A binder for the antagonist protein RsbS has to cover exposed nonpolar side chains while accommodating the charged residues and backbone polar groups among them. The site spans helix, loop and strand, and any polar group that loses its water there needs a new partner.

The target sequence is MEGVHILTVEGVLVVTLPGVTDDRMAERLVEEVAGRLVEHRARAVVIDVSNARLIDSFMGRVLEQMARTARLMGVEPMLTGMRPEVAITLIELGMTLGGIATALSLEHGLARLRERAGGRS

The starting design, a 77-residue minibinder, is STKEAIDESIEKSNYTEEEKQLLADNEDEVIEYYKRFDAARKANPGGIVGRLNEEEAIRVMLRVFLSQLGADVSNLN

This is the structural model for those sequences.
């Protein structure tokens, strides 16, 4: 599958990016995710970038925008599977560790969100 | 060596014992992550990360890696 996959697991909206992205995908992603967060009353959104070796500055800004939107909606944002090349792009954009929670993999991220739902911060 | 430089950075750090244990438990992944991080930053030497010296770059990479393990890295070196 070349496109974005979005699904809900136990109140968590899971967004999986493909290996190759473009500007139209990035723009539609912001709109669709926002709508899905409201529709599903999600408590968190996990953006899995493990398939992406590289992202450009446009997608990086889109990811930042999604994280900010999620927080304004009371939804916990998390980024998973960040390869080194992606990490560098996000640092260059100023969207780094203090702005969004991260995890090594989708599995780790979901586990941490499940643990936090149990009453721990 | 890369391993030696990373070990030195961890020894000089203000990381907690838990954080140091996380890095030790994932040593092979940390080394591989840094090798790719270092190659990628050098491909863009004019960028914020590309301008860093090795010691600085390792510290930045370790903060990124620790964050992905669930550590609060907002005040780490």
């Amino acid at each position: 599958m070349e496109g974005v996959h979005i699904l809900t697991v136990e109140g968590v909206l899971v967004v999986t990016l493909p290996g190759v992205t473009d500007d139209r995908m990035a723009e539609r992603l912001v709109e669709e995710v926002a709508g899905r967060l409201v529709e599903h009353r999600a408590r968190a959104v996990v953006i899995d970038v493990s398939n992406a070796r590289l992202i450009d500055s446009f997608m990086g800004r889109v990811l930042e925008q999604m994280a900010r939107t999620a927080r304004l909606m009371g939804v916990e944002p998390m980024l998973t599977g960040m390869r080194p090349e992606v990490a560098i792009t996000l640092i260059e954009l100023g969207m780094t560790l203090g702005g969004i929670a991260t995890a090594l993999s989708l599995e780790h991220g979901l586990a941490r969100l499940r643990e936090r739902a149990g009453g721990r911060s | 060596s890369t391993k030696e430089a990373i070990d030195e950075s961890i020894e000089k750090s203000n990381y907690t014992e838990e954080e140091k244990q996380l890095l030790a438990d994932n040593e092979d992944e940390v080394i591989e992550y840094y090798k790719r991080f270092d190659a990628a930053r050098k491909a863009n030497p004019g960028g914020i990360v590309g301008r860093l010296n090795e010691e600085e770059a390792i510290r930045v990479m370790l903060r990124v890696f620790l964050s992905q393990l669930g550590a609060d890295v907002s005040n780490l070196n």

Every structure and effect described here is computed, and none comes from a binding measurement. Each candidate is built on the parent, the best design so far, and is compared with it.

The first candidate carries S67N in binder helix 3, where the serine hydrogen-bonds to target T102. The substitution is predicted to be tolerated, without advantage, so the parent stays. Asparagine adds a hydrogen bond to the backbone of target I100, but binder Q68 loses one to target M82, and the two changes may cancel.

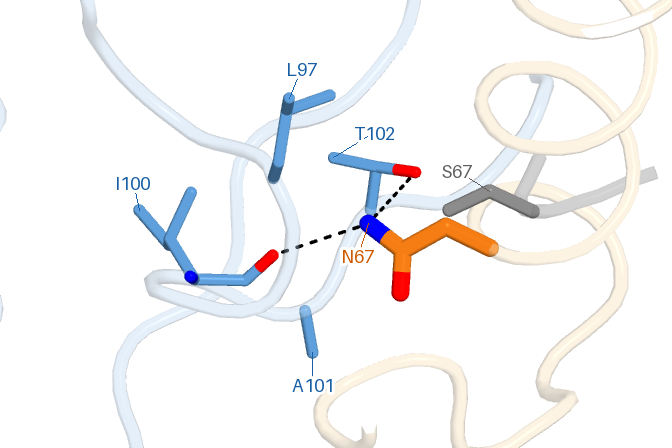
S67N near target I100 and T102, with the old side chain gray, the new one orange and target residues blue. In every panel, a dashed line is a polar contact in that particular model; the text follows the consensus of the predictions, so the two can differ.

Next come Y33W and Q68M. Both original residues hydrogen-bond to the backbone of target M82; Y33, in helix 2, rests against target R83 and P84, while Q68 lies against M82, A103 and L104. The result is a large predicted gain, and this becomes the parent. Both bonds to M82 disappear, but W33 also reaches target A87, and M68 keeps the glutamine's other contacts. Better nonpolar coverage is a plausible cause, though neither substitution can be credited alone.

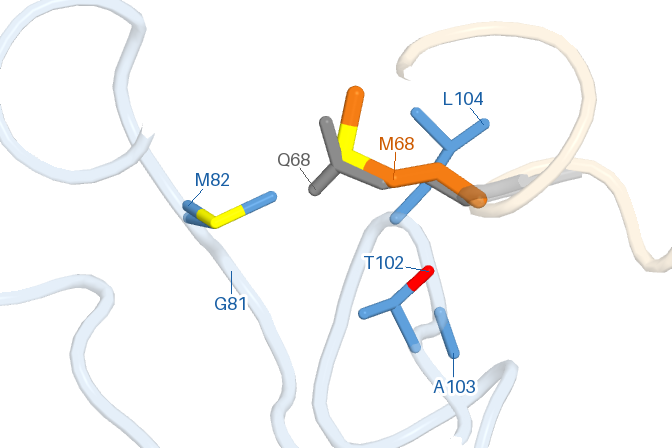
Q68M among target M82, T102, A103 and L104.

R63M alters a helix 3 arginine that only grazes target L97. Predicted binding is essentially unchanged, and the parent is kept. Methionine makes equally little contact, so its hydrophobicity probably goes unused.

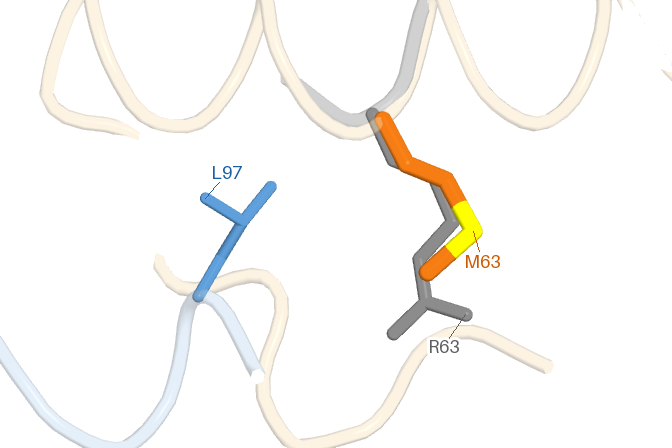
R63M beside target L97.

I31V, W33K and V49L are tried together. I31 has no steady target contact, W33 covers target R83, P84 and A87, and loop residue V49 touches target I91 and bonds through its backbone to E92. The combination is predicted to be severely damaging, and no reliable bound arrangement emerges. Replacing a broad ring with a positive charge near target R83 is a likely culprit, but is not tested separately.

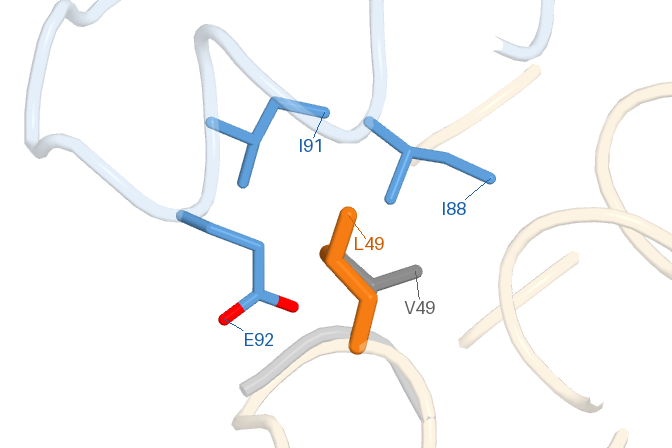
V49L laid onto the parent's pose, with target I88, I91 and E92.

F65Y and M68E change two helix 3 residues that meet target L104, with M68 also contacting M82 and A103. This candidate is predicted to bind more weakly. Y65 still touches L104, and E68 stays in place, although its backbone pairing shifts from target L104 to A103. Stripping water from a carboxylate in this nonpolar patch may be costly, and the tyrosine hydroxyl could contribute.

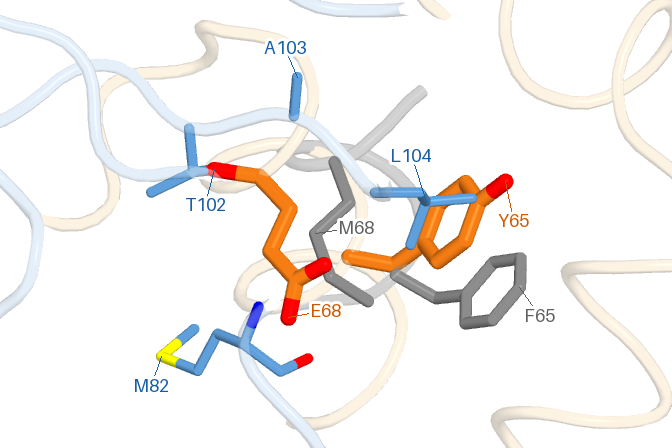
M68E and F65Y with target M82, A103 and L104.

M68L, alone, replaces the methionine lying across target M82, A103 and L104. It is computed to be unfavorable. Leucine keeps these neighbors and even adds a backbone hydrogen bond to target R112, so the contacts do not explain the loss. Perhaps flexible, unbranched methionine fits better.

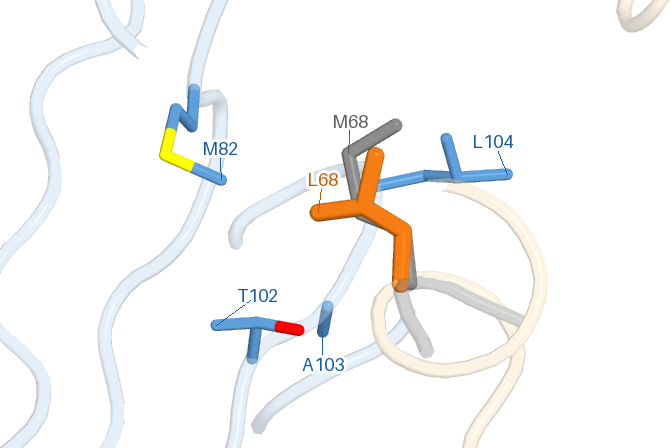
M68L against target M82, A103 and L104.

The following candidate combines R63K, at the fringe of target L97, with L69I, where leucine leans on target L104. The pair is predicted to weaken binding. Contacts are unchanged and offer no explanation, although β-branched isoleucine generally suits a helix less well than leucine.

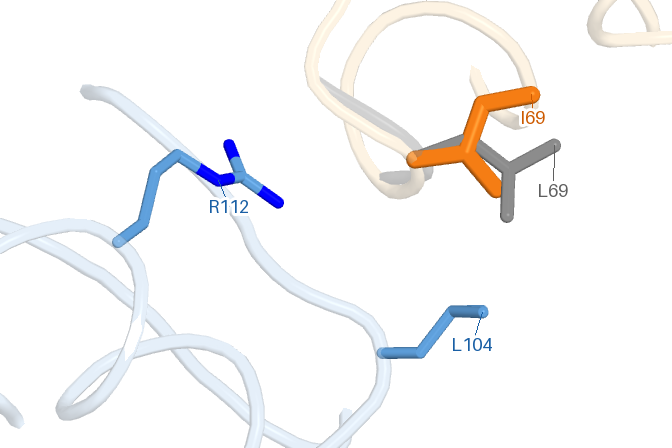
L69I near target L104 and R112.

N53T and N75D change loop residues without steady target contacts, while M68Q restores glutamine at the patch around target M82 and L104. A predicted loss follows. The loop positions stay uninvolved, and Q68 lacks the backbone hydrogen bond to target T102, which points toward position 68 as the cause.

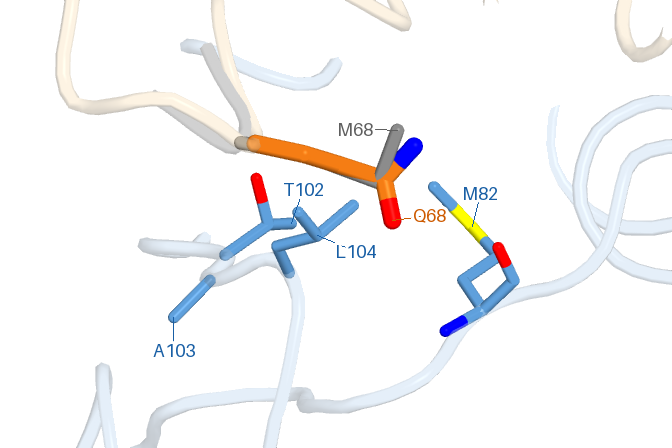
M68Q with target M82, T102 and L104.

M68Q now appears with I48V, at a loop residue that touches target E92 and bonds to it through the backbone. This pairing is predicted to be damaging. Both positions keep their contacts, including the bond to target T102, so losing that bond cannot explain both glutamine results. A preference for methionine's less polar side chain would fit both.

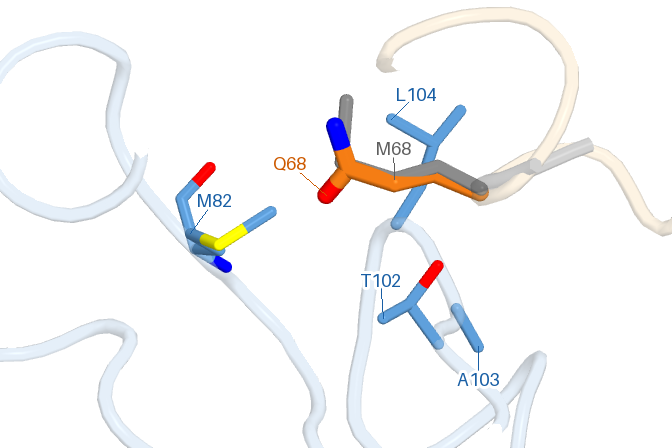
M68Q beside target M82, A103 and L104.

S67P removes the hydroxyl that bonds to target T102. The computed effect is neutral, and proline is not adopted. It only brushes target T102 and R112, and binder A40 loses contact with target E85. The serine's hydrogen bonds apparently contribute little on balance.

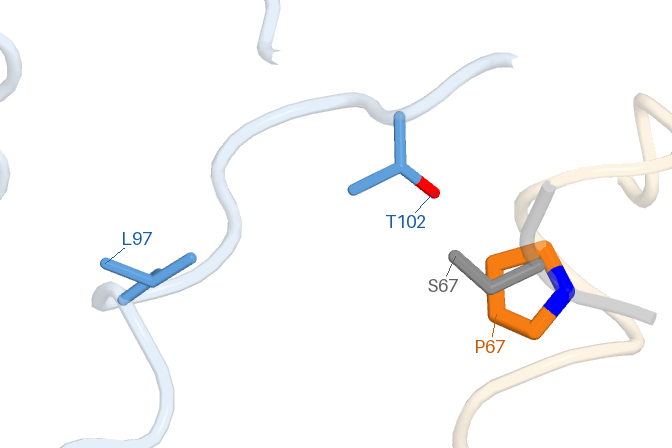
S67P near target L97 and T102.

F37R replaces a helix 2 ring that sits on target P84 and I88. The predicted loss is large, with no dependable model of the complex. A charged guanidinium is probably a poor cover for these nonpolar side chains.

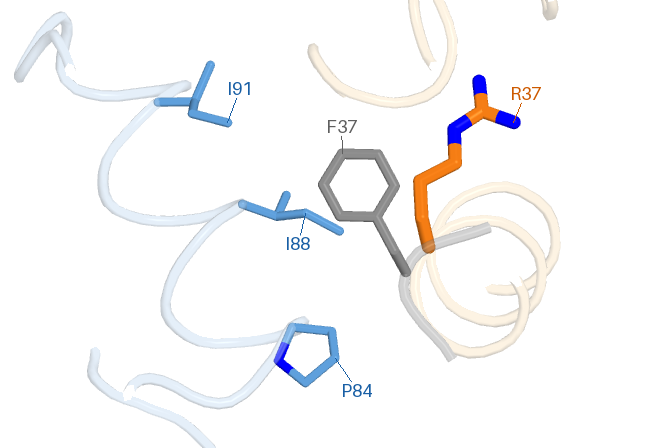
F37R laid onto the parent's pose, with target P84, I88 and I91.

Another candidate joins F37E, over target P84 and I88, with V64I and F65L, whose original residues touch target L97 and L104 respectively. It is predicted to bind far more weakly, and its placement is too uncertain to read contacts. Charge at position 37 is again suspect, although the other substitutions may share the blame.

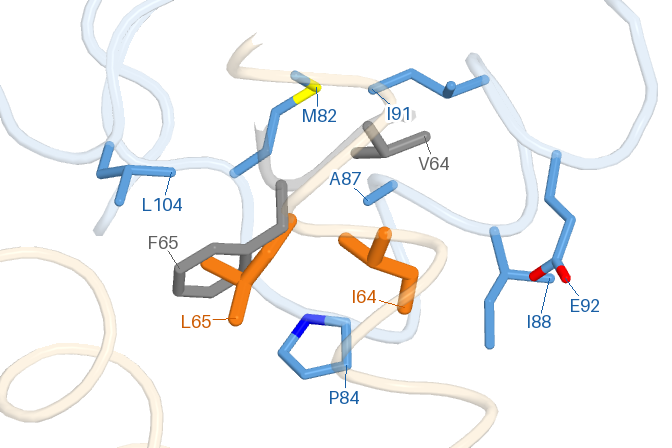
V64I and F65L, with target residues including M82, I91 and L104.

R36E reverses a charge in helix 2. The arginine touches target P84 and forms a salt bridge with E85, but also lies near the target's positive R83. The substitution is predicted to be advantageous and joins W33 and M68 in the parent. E36 retains the P84 contact, and binder W33 gains a hydrogen bond to the backbone of target M82. Relief of repulsion, with this new bond, seems to outweigh the lost salt bridge.

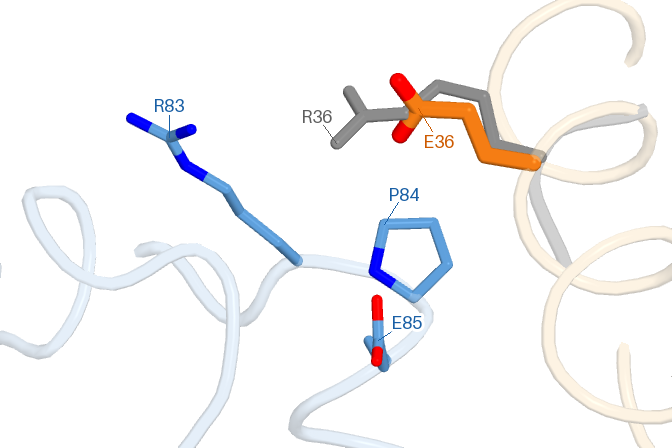
R36E beside target R83, P84 and E85.

E19Q, F37W and S67H arrive together. E19 has no steady target contact, F37 covers target P84 and I88, and S67 bonds to target T102. The trio is predicted to strengthen binding, and all three are carried forward. Q19 remains uninvolved, and W37 covers the same residues with a larger ring. H67 bonds to T102 and the backbone of target L97, while lying against L97, A101 and T102. Either larger side chain could account for the gain.

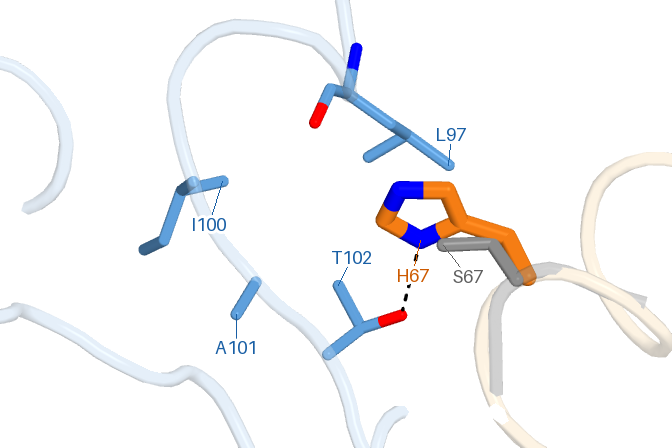
S67H among target L97, A101 and T102.

I48A and V49A shorten two loop residues whose backbones bond to target E92, with V49 also touching I88 and I91. The pair is computed to be unfavorable. Both hydrogen bonds and the I91 contact vanish, suggesting that the larger side chains help position the loop's backbone.

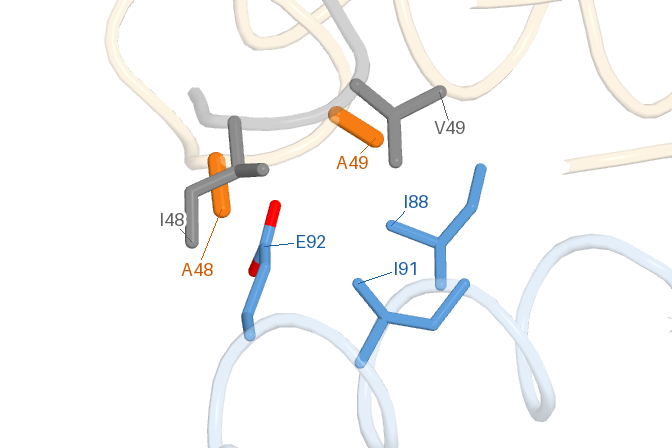
I48A and V49A with target I88, I91 and E92.

V30A and N77Q affect helix 2 and the C-terminus, at positions without steady target contacts. They are predicted to be tolerated but bring no gain, so the parent stands. Neither new residue engages the target, which probably explains the indifference.

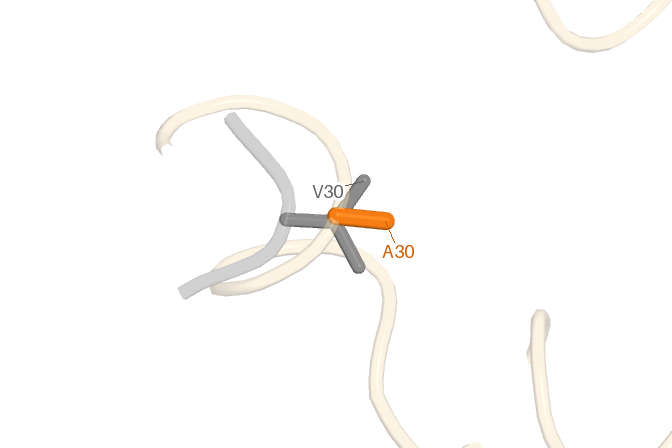
V30A, with no target residue close enough to draw.

The best design carries E19Q, Y33W, R36E, F37W, S67H and Q68M, and is predicted to bind far more tightly than the start, through a confidently modelled interface. Its sequence is STKEAIDESIEKSNYTEEQKQLLADNEDEVIEWYKEWDAARKANPGGIVGRLNEEEAIRVMLRVFLHMLGADVSNLN

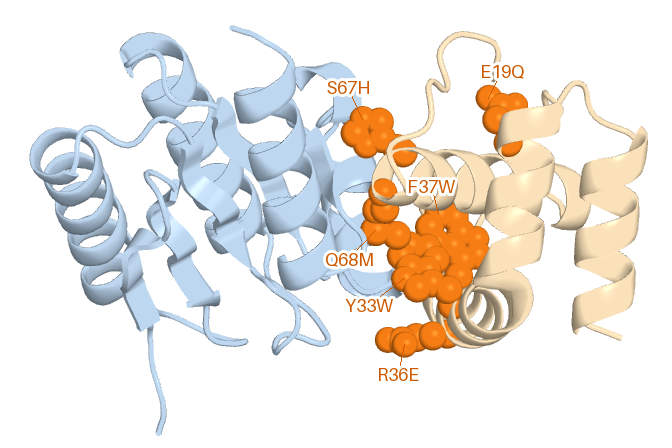
The final complex, with the target pale blue, the binder pale orange and side chains that differ from the start as orange spheres.

On binder helix 2, the predictions favor large aromatics at 33 and 37, covering target P84, A87 and I88. They prefer glutamate to arginine at 36, which forms a salt bridge with target R83 in the final model. On helix 3, they favor methionine at 68 against target M82, A103 and L104, flanked by nonpolar V64, F65 and L69. Position 67 is permissive, with histidine making the broadest contacts. In the binder's loop, I48 and V49 appear to hold the backbone against target E92.

The changes to avoid, by these predictions, are arginine at 37, leucine at 68 and trimming both loop residues to alanine. Lysine at 33, glutamate at 37, and glutamate or glutamine at 68 also look unfavorable, although each is seen only alongside other substitutions.